A phenylalanine on one helix of the target, a nucleotidyltransferase from Campylobacterales, formed the hub of the site bound by a helical, 76-residue minibinder. All structures and binding changes described here were computed predictions, not experimental observations.

Target sequence: MISKDLVLDYLKQYKKKHTKDYNLNKIGLFGSIARGDNNKHSDLDIVVEFSKPNLFVQAGIMEDLKEKFNVDVDVIALSNHMNPKLLNRINKDVIYV

Starting binder sequence: MRYFDARLARRYERSENLPPREHYRELLEMAAELEEMIELAERNFRRRERRIYKKLKEIIEKELAELEEQIEEEEQ

Structure prediction before any mutation:
Amino acid sequence: MISKDLVLDYLKQYKKKHTKDYNLNKIGLFGSIARGDNNKHSDLDIVVEFSKPNLFVQAGIMEDLKEKFNVDVDVIALSNHMNPKLLNRINKDVIYV
Amino acid sequence: MRYFDARLARRYERSENLPPREHYRELLEMAAELEEMIELAERNFRRRERRIYKKLKEIIEKELAELEEQIEEEEQ
């Protein structure tokens, strides 16, 4: 079963490595794994903020995390016109690194 | 980098600053373009390109669903 602490440690390193080349301002964990109520089938729910959005970078992050943790990964990019209900759900449990 | 990839990335970046209905329309057009590219990659046996474009389309489709809900709520 995936470890919340291992995920957070990896995300810290990932952010340091990719802040400049991915324009990555924020990366965080939310959802069941962040809350600690995950099971072996839980998705890895990730939120990112880019200073300059890039669809290919977002897909690459999904691939990197899938390869590292061998789980299904959902990556959501923060945006100015984001659904407020979705943003509120993320903000309830997000842990930014 | 392919011309399509660069153009799609730029279009996606610009669409984020549009009002919800215009943003939705742009994403819908990008999804349609990606479907065409997926079919082309399949016909040309370009498995890596097909996989990438399918993942991009998945991202866009999730954003379309969120935008659709937002637009319906704001226009109630």

That phenylalanine, target Phe56, lay between the binder's first and third helices, beside target Leu55. The third helix continued over target Ala59 and Met62 and formed salt bridges at either end of the interface. Each variant was compared with the template, the best design up to that point.

The first variant combined L8A, E13D and E16Q on the first helix, where Leu8 had touched target Phe56, Glu13 target Lys52 and Pro53, and Glu16 target Pro53 and Ser79. Once these edits were introduced, the binder was predicted to be much weaker. No reliable pose emerged. Shortening two contacting side chains may have loosened the helix, but the edits could not be separated.

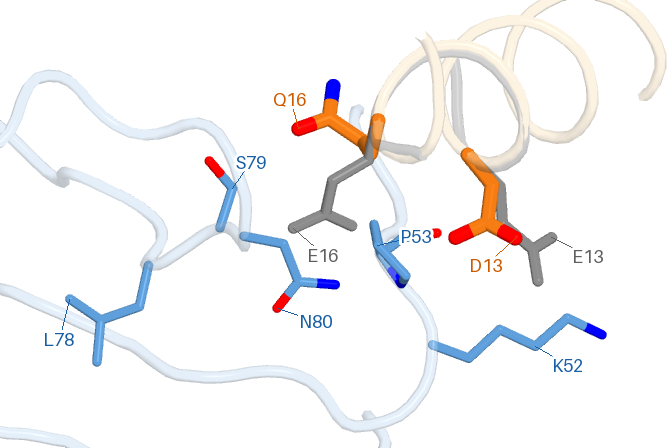
E16Q and E13D are laid onto the template's pose near target Lys52, Pro53 and Ser79, with old side chains gray, new ones orange and target residues blue. Each close-up shows one of several predicted models, with close polar atoms joined by dashes; only those that persist from model to model count as bonds in the text.

Y12W alone enlarged a first-helix ring that had rested on target Pro53 and Leu55. Relative to the template, it seemed in the model to strongly disfavor complex formation. The complex could not be placed with confidence, so the cause was unclear; the indole may not have fitted this template's arrangement.

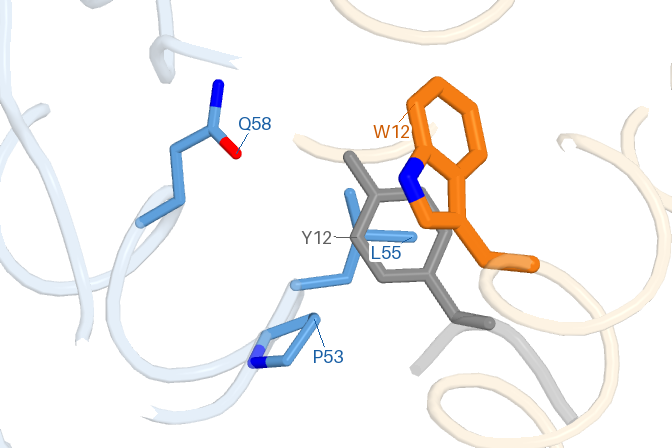
Y12W is shown with target Pro53, Leu55 and Gln58.

L8V and I59L altered binder Leu8, against target Phe56, and the third helix's Ile59, which spanned target Leu55, Gln58, Ala59 and Met62. The substitutions reduced predicted affinity. Val8 still reached Phe56, but Leu59 lost Ala59 and Met62. The pose shifted, and binder Arg48 gained salt bridges while binder Glu66 lost its hydrogen bond to target Asn83. Side-chain shape, beyond hydrophobicity, appeared to matter.

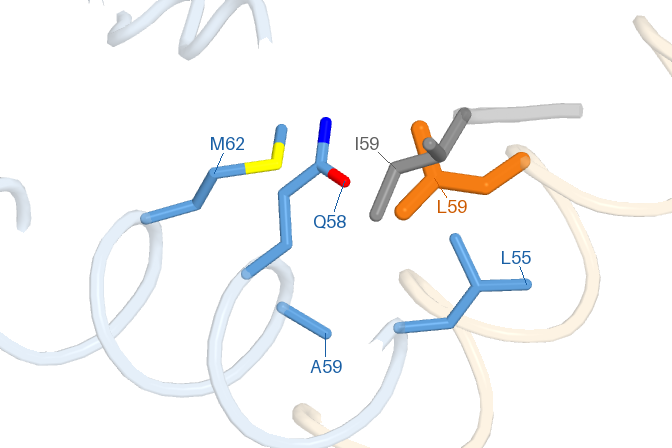
I59L is shown with target Leu55, Gln58, Ala59 and Met62.

D5W replaced an aspartate lying on target Phe56, and E66V a third-helix glutamate that engaged target Asn83, Leu86 and Arg89. This variant was expected to bind much worse. It had no dependable pose. Tryptophan could have crowded Phe56, and valine could not supply the glutamate's polar bonds.

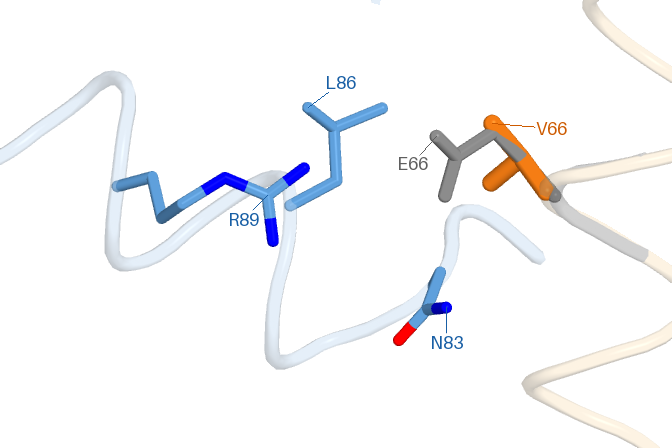
E66V is laid onto the template's pose beside target Asn83, Leu86 and Arg89.

L56F and I59K changed the middle of the third helix, where Leu56 met target Leu55 and Phe56, and Ile59 covered the neighboring patch. The pair ranked as a large loss for predicted binding. No convincing complex formed. Added bulk and a charge on a largely nonpolar surface were both plausible causes.

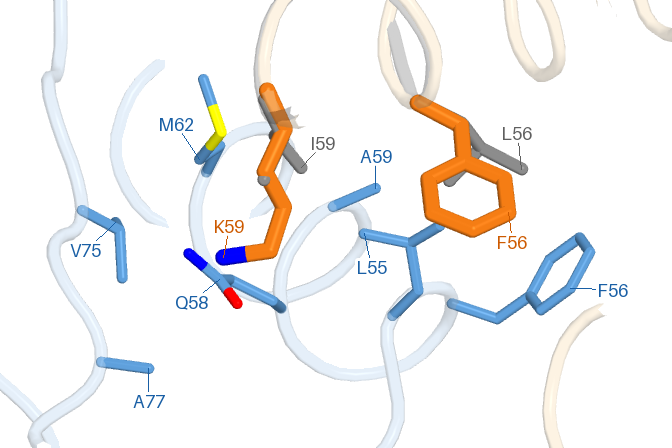
I59K and L56F are laid onto the template's pose near target Leu55, Phe56, Ala59 and Met62.

D5N, I60V and K62Y altered binder residues that had touched target Phe56, Leu55 and Asp74, respectively. With these in place, the modelled binder became far weaker. Its position was uncertain. Tyrosine could not preserve the salt bridge to Asp74, and valine offered Leu55 less surface, although neither effect was isolated.

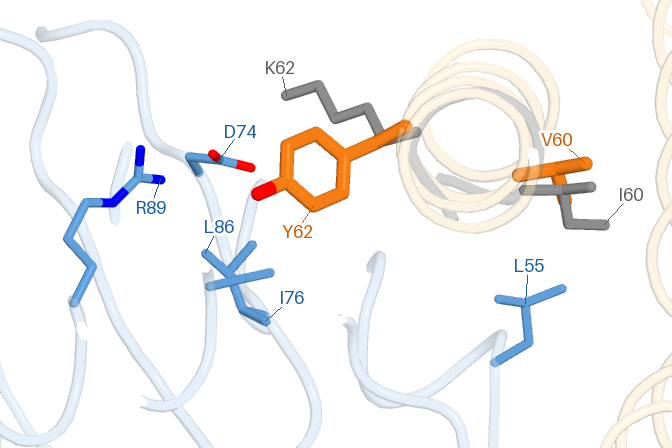
K62Y and I60V are shown with target Leu55, Asp74, Ile76, Leu86 and Arg89.

K55N shortened a third-helix lysine that had lain across target Ala59, Met62 and Glu63. The edit was predicted to strongly favor complex formation, and the variant became the template. Asn55 kept the packing on Ala59 and Met62 and hydrogen-bonded to the Ala59 backbone, Glu63 and target Lys66. The gain may have reflected these bonds, the removal of a long, positive side chain near Lys66, or both.

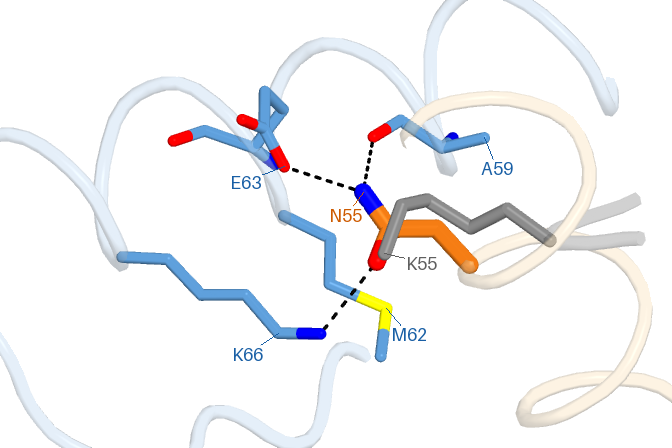
K55N is shown with target Ala59, Met62, Glu63 and Lys66.

H23F changed a second-helix residue with no lasting target contact, while L56A trimmed a leucine now touching target Leu55, Phe56 and Ala59. The substitutions enhanced computed affinity and were carried forward. Phe23 made no steady contact, but Ala56 still met Leu55 and Phe56, and binder Leu34 and Tyr53 now reached Phe56 too. The smaller residue may have let that ring settle deeper between the helices, though H23F could also have contributed.

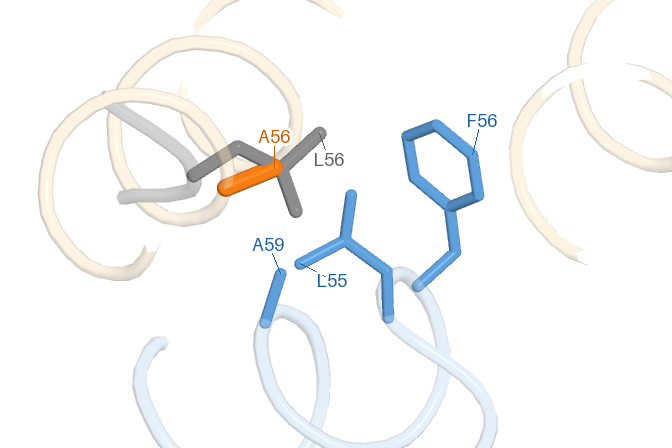
L56A is shown with target Leu55, Phe56 and Ala59.

R51H and N55Y replaced third-helix Arg51, paired with target Glu63 and Glu67, and the hydrogen-bonding Asn55. The variant was predicted to bind worse. His51 only grazed Glu63, and Tyr55 packed on the target helix without hydrogen bonds. Salt bridges that binder Arg48 had formed with target Asp64 and Glu67 also disappeared. Weaker pairing with this acidic patch was a likely contributor.

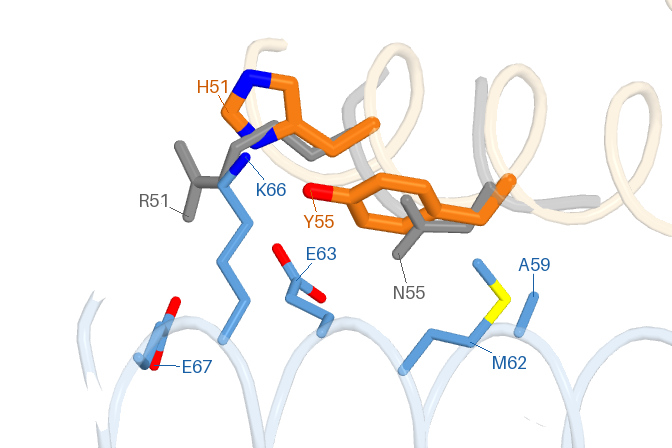
N55Y and R51H are shown with target Ala59, Met62, Glu63, Lys66 and Glu67.

Y12W and E16Q were then combined. By now binder Tyr12 touched only target Leu55, and Glu16 merely brushed target Pro53, Ser79 and His81. The pair counted as a gain in predicted binding and entered the template. Trp12 spread over target Pro53, Asn54 and Leu55, while Gln16 packed on Pro53 and His81 and made a backbone hydrogen bond with the latter. Both edits had appeared in much weaker variants, so their value apparently depended on each other or on the rest of the binder.

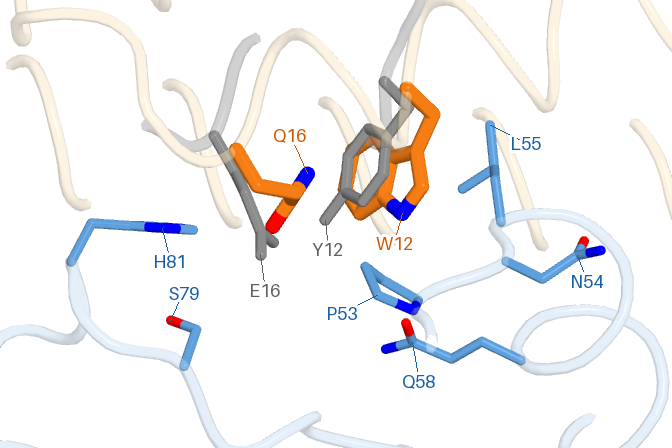
Y12W and E16Q are shown with target Pro53, Asn54, Leu55, Gln58, Ser79 and His81.

Y3K, N55L and E66Q replaced hydrogen-bonding binder residues: Tyr3 at target Asn54, Asn55 at target Ala59, Glu63 and Lys66, and Glu66 at target Asn83. Once they were introduced, predicted binding was neither tighter nor weaker, and the template stood. Lys3 lost contact, Leu55 of the binder packed without hydrogen bonds, and Gln66 added a backbone bond with Asn83. The Arg48 salt bridges were also lost. Neither these nor the Asn55 bonds seemed indispensable, although opposing effects may have cancelled.

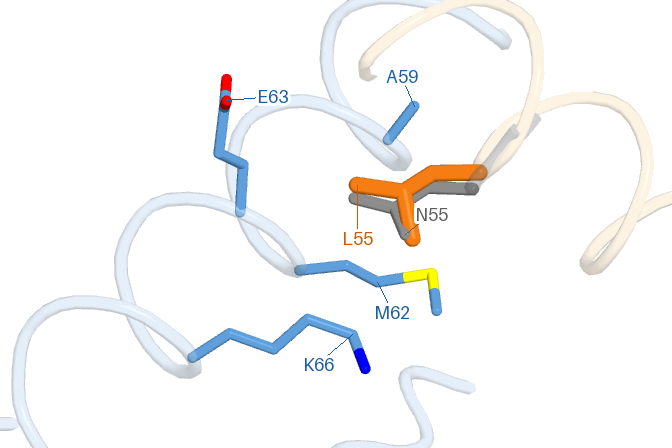
N55L is shown with target Ala59, Met62, Glu63 and Lys66.

R48A, A56Y and I59L all lay on the third helix. Arg48 had paired with target Asp64 and Glu67, Ala56 had met target Leu55 and Phe56, and Ile59 had spanned target Leu55 to Met62. Relative to the template, the edits seemed in the model to strongly disfavor the complex. Ala48 lost contact, Leu59 kept its partners, and Tyr56 additionally reached target Ala59. Binder Leu8, however, lost Phe56, and Trp12 lost Asn54, suggesting that the bulky tyrosine displaced the first helix.

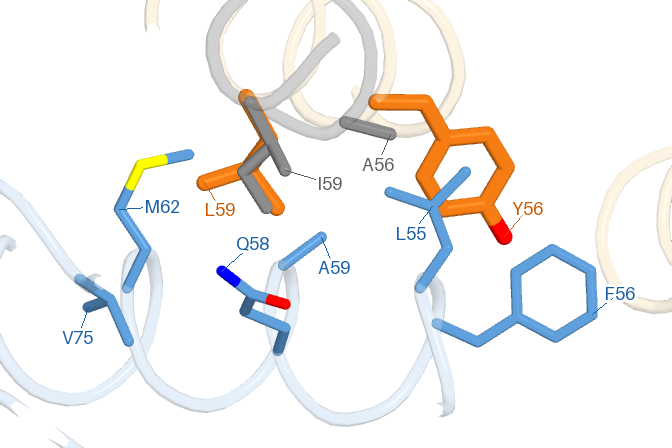
I59L and A56Y are shown with target Leu55, Phe56, Gln58, Ala59 and Met62.

E63I replaced a third-helix glutamate that only skimmed target His81. The substitution was neutral with respect to predicted affinity and was not retained. Ile63 had no persistent target contact, and only small rearrangements followed around target Pro53 and His81, consistent with a peripheral position.

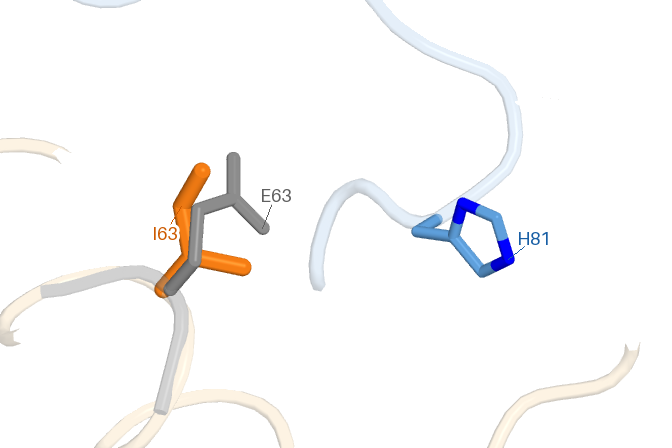
E63I is shown with target His81.

K54R changed a third-helix lysine without steady target contact, and E66Q the glutamate against target Asn83 and Leu86. This variant was expected to bind about as well as the template, which was kept. Arg54 stayed clear of the target, while Gln66 preserved both the hydrogen bond and the packing. The position evidently did not need a negative charge in this template.

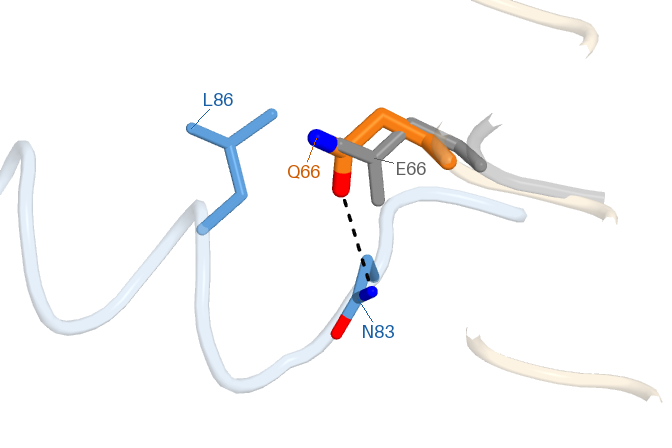
E66Q is shown with target Asn83 and Leu86.

M37Y, R48F and N55Q altered second-helix Met37, which touched target Phe56, along with the salt-bridging Arg48 and hydrogen-bonding Asn55. The combination ranked as a loss for predicted binding. Tyr37 left Phe56, Phe48 only brushed target Glu63, and the longer Gln55 kept its bond to Glu63 but not those to the target's Ala59 backbone or Lys66. These losses may have added up.

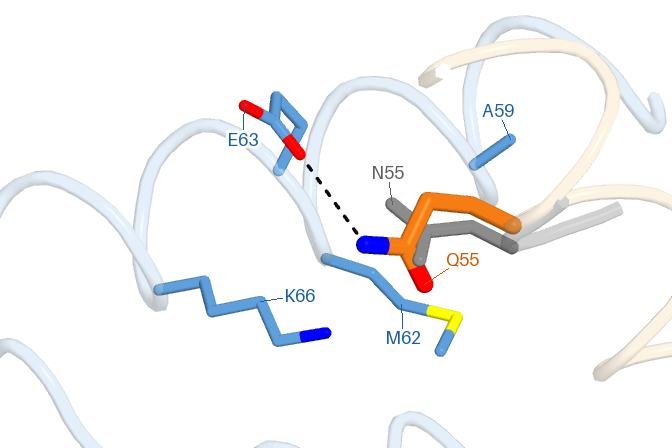
N55Q is shown with target Ala59, Met62, Glu63 and Lys66.

D5A, P20R and Q70L changed one residue on each helix. Asp5 had lain on target Phe56, Pro20 had no stable contact, and Gln70 had grazed target His81. With these edits, the binder was predicted to be tighter, and they were retained. Ala5 still touched Phe56, Arg20 brushed His81, Leu70 packed on target Asn83, and binder Leu18 gained a backbone hydrogen bond with His81. Removing a charge beside the aromatic ring may have helped, but no edit was tested alone.

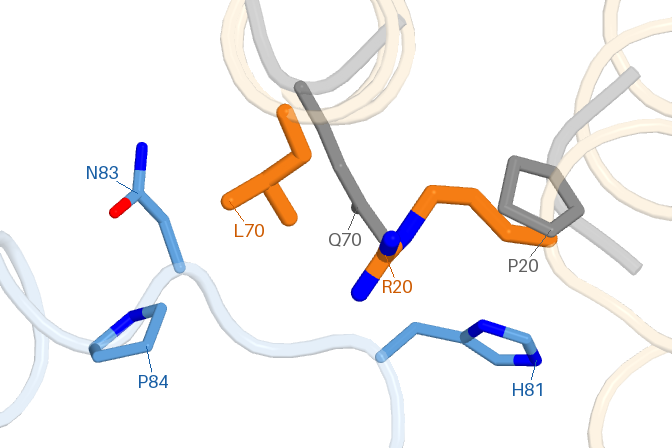
Q70L and P20R are shown with target His81, Asn83 and Pro84.

This variant was the best overall. It carried D5A, Y12W, E16Q, P20R, H23F, K55N, L56A and Q70L, and was predicted to bind far better than the start, with a confidently modelled interface.

Final binder sequence: MRYFAARLARRWERSQNLPRREFYRELLEMAAELEEMIELAERNFRRRERRIYKNAKEIIEKELAELEELIEEEEQ

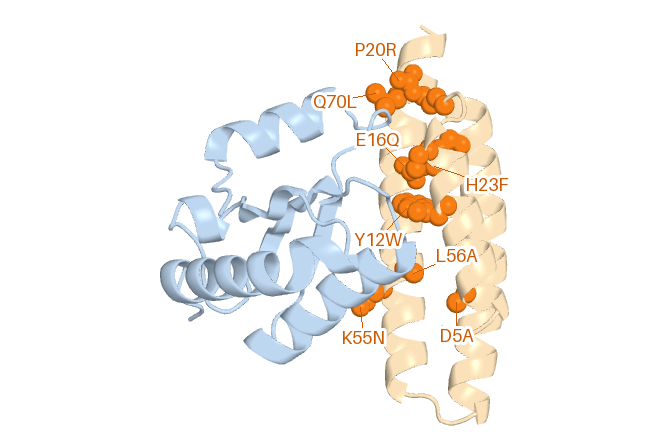
The whole final complex is shown with the target pale blue, the binder pale orange and side chains that differ from the start as orange spheres.

Taken together, the predictions favored a roomy, nonpolar pocket for target Phe56 and Leu55, with small residues at binder positions 5 and 56, lined by Leu8, Leu34, Tyr53, Ile59 and Ile60. They favored asparagine at binder position 55, the clearest isolated gain, although leucine was tolerated in one combination. Tryptophan at binder position 12 suited target Pro53 to Leu55 only in the later template, together with Gln16.

Around this core, the better designs placed binder Arg48 and Arg51 against target Glu63, Asp64 and Glu67, Lys62 against target Asp74, and glutamate or glutamine at position 66 against target Asn83. The predictions argued against aromatic bulk at binder positions 5 and 56, replacing Ile59, shortening Leu8 and removing the arginines, though each of these was tested only alongside other edits.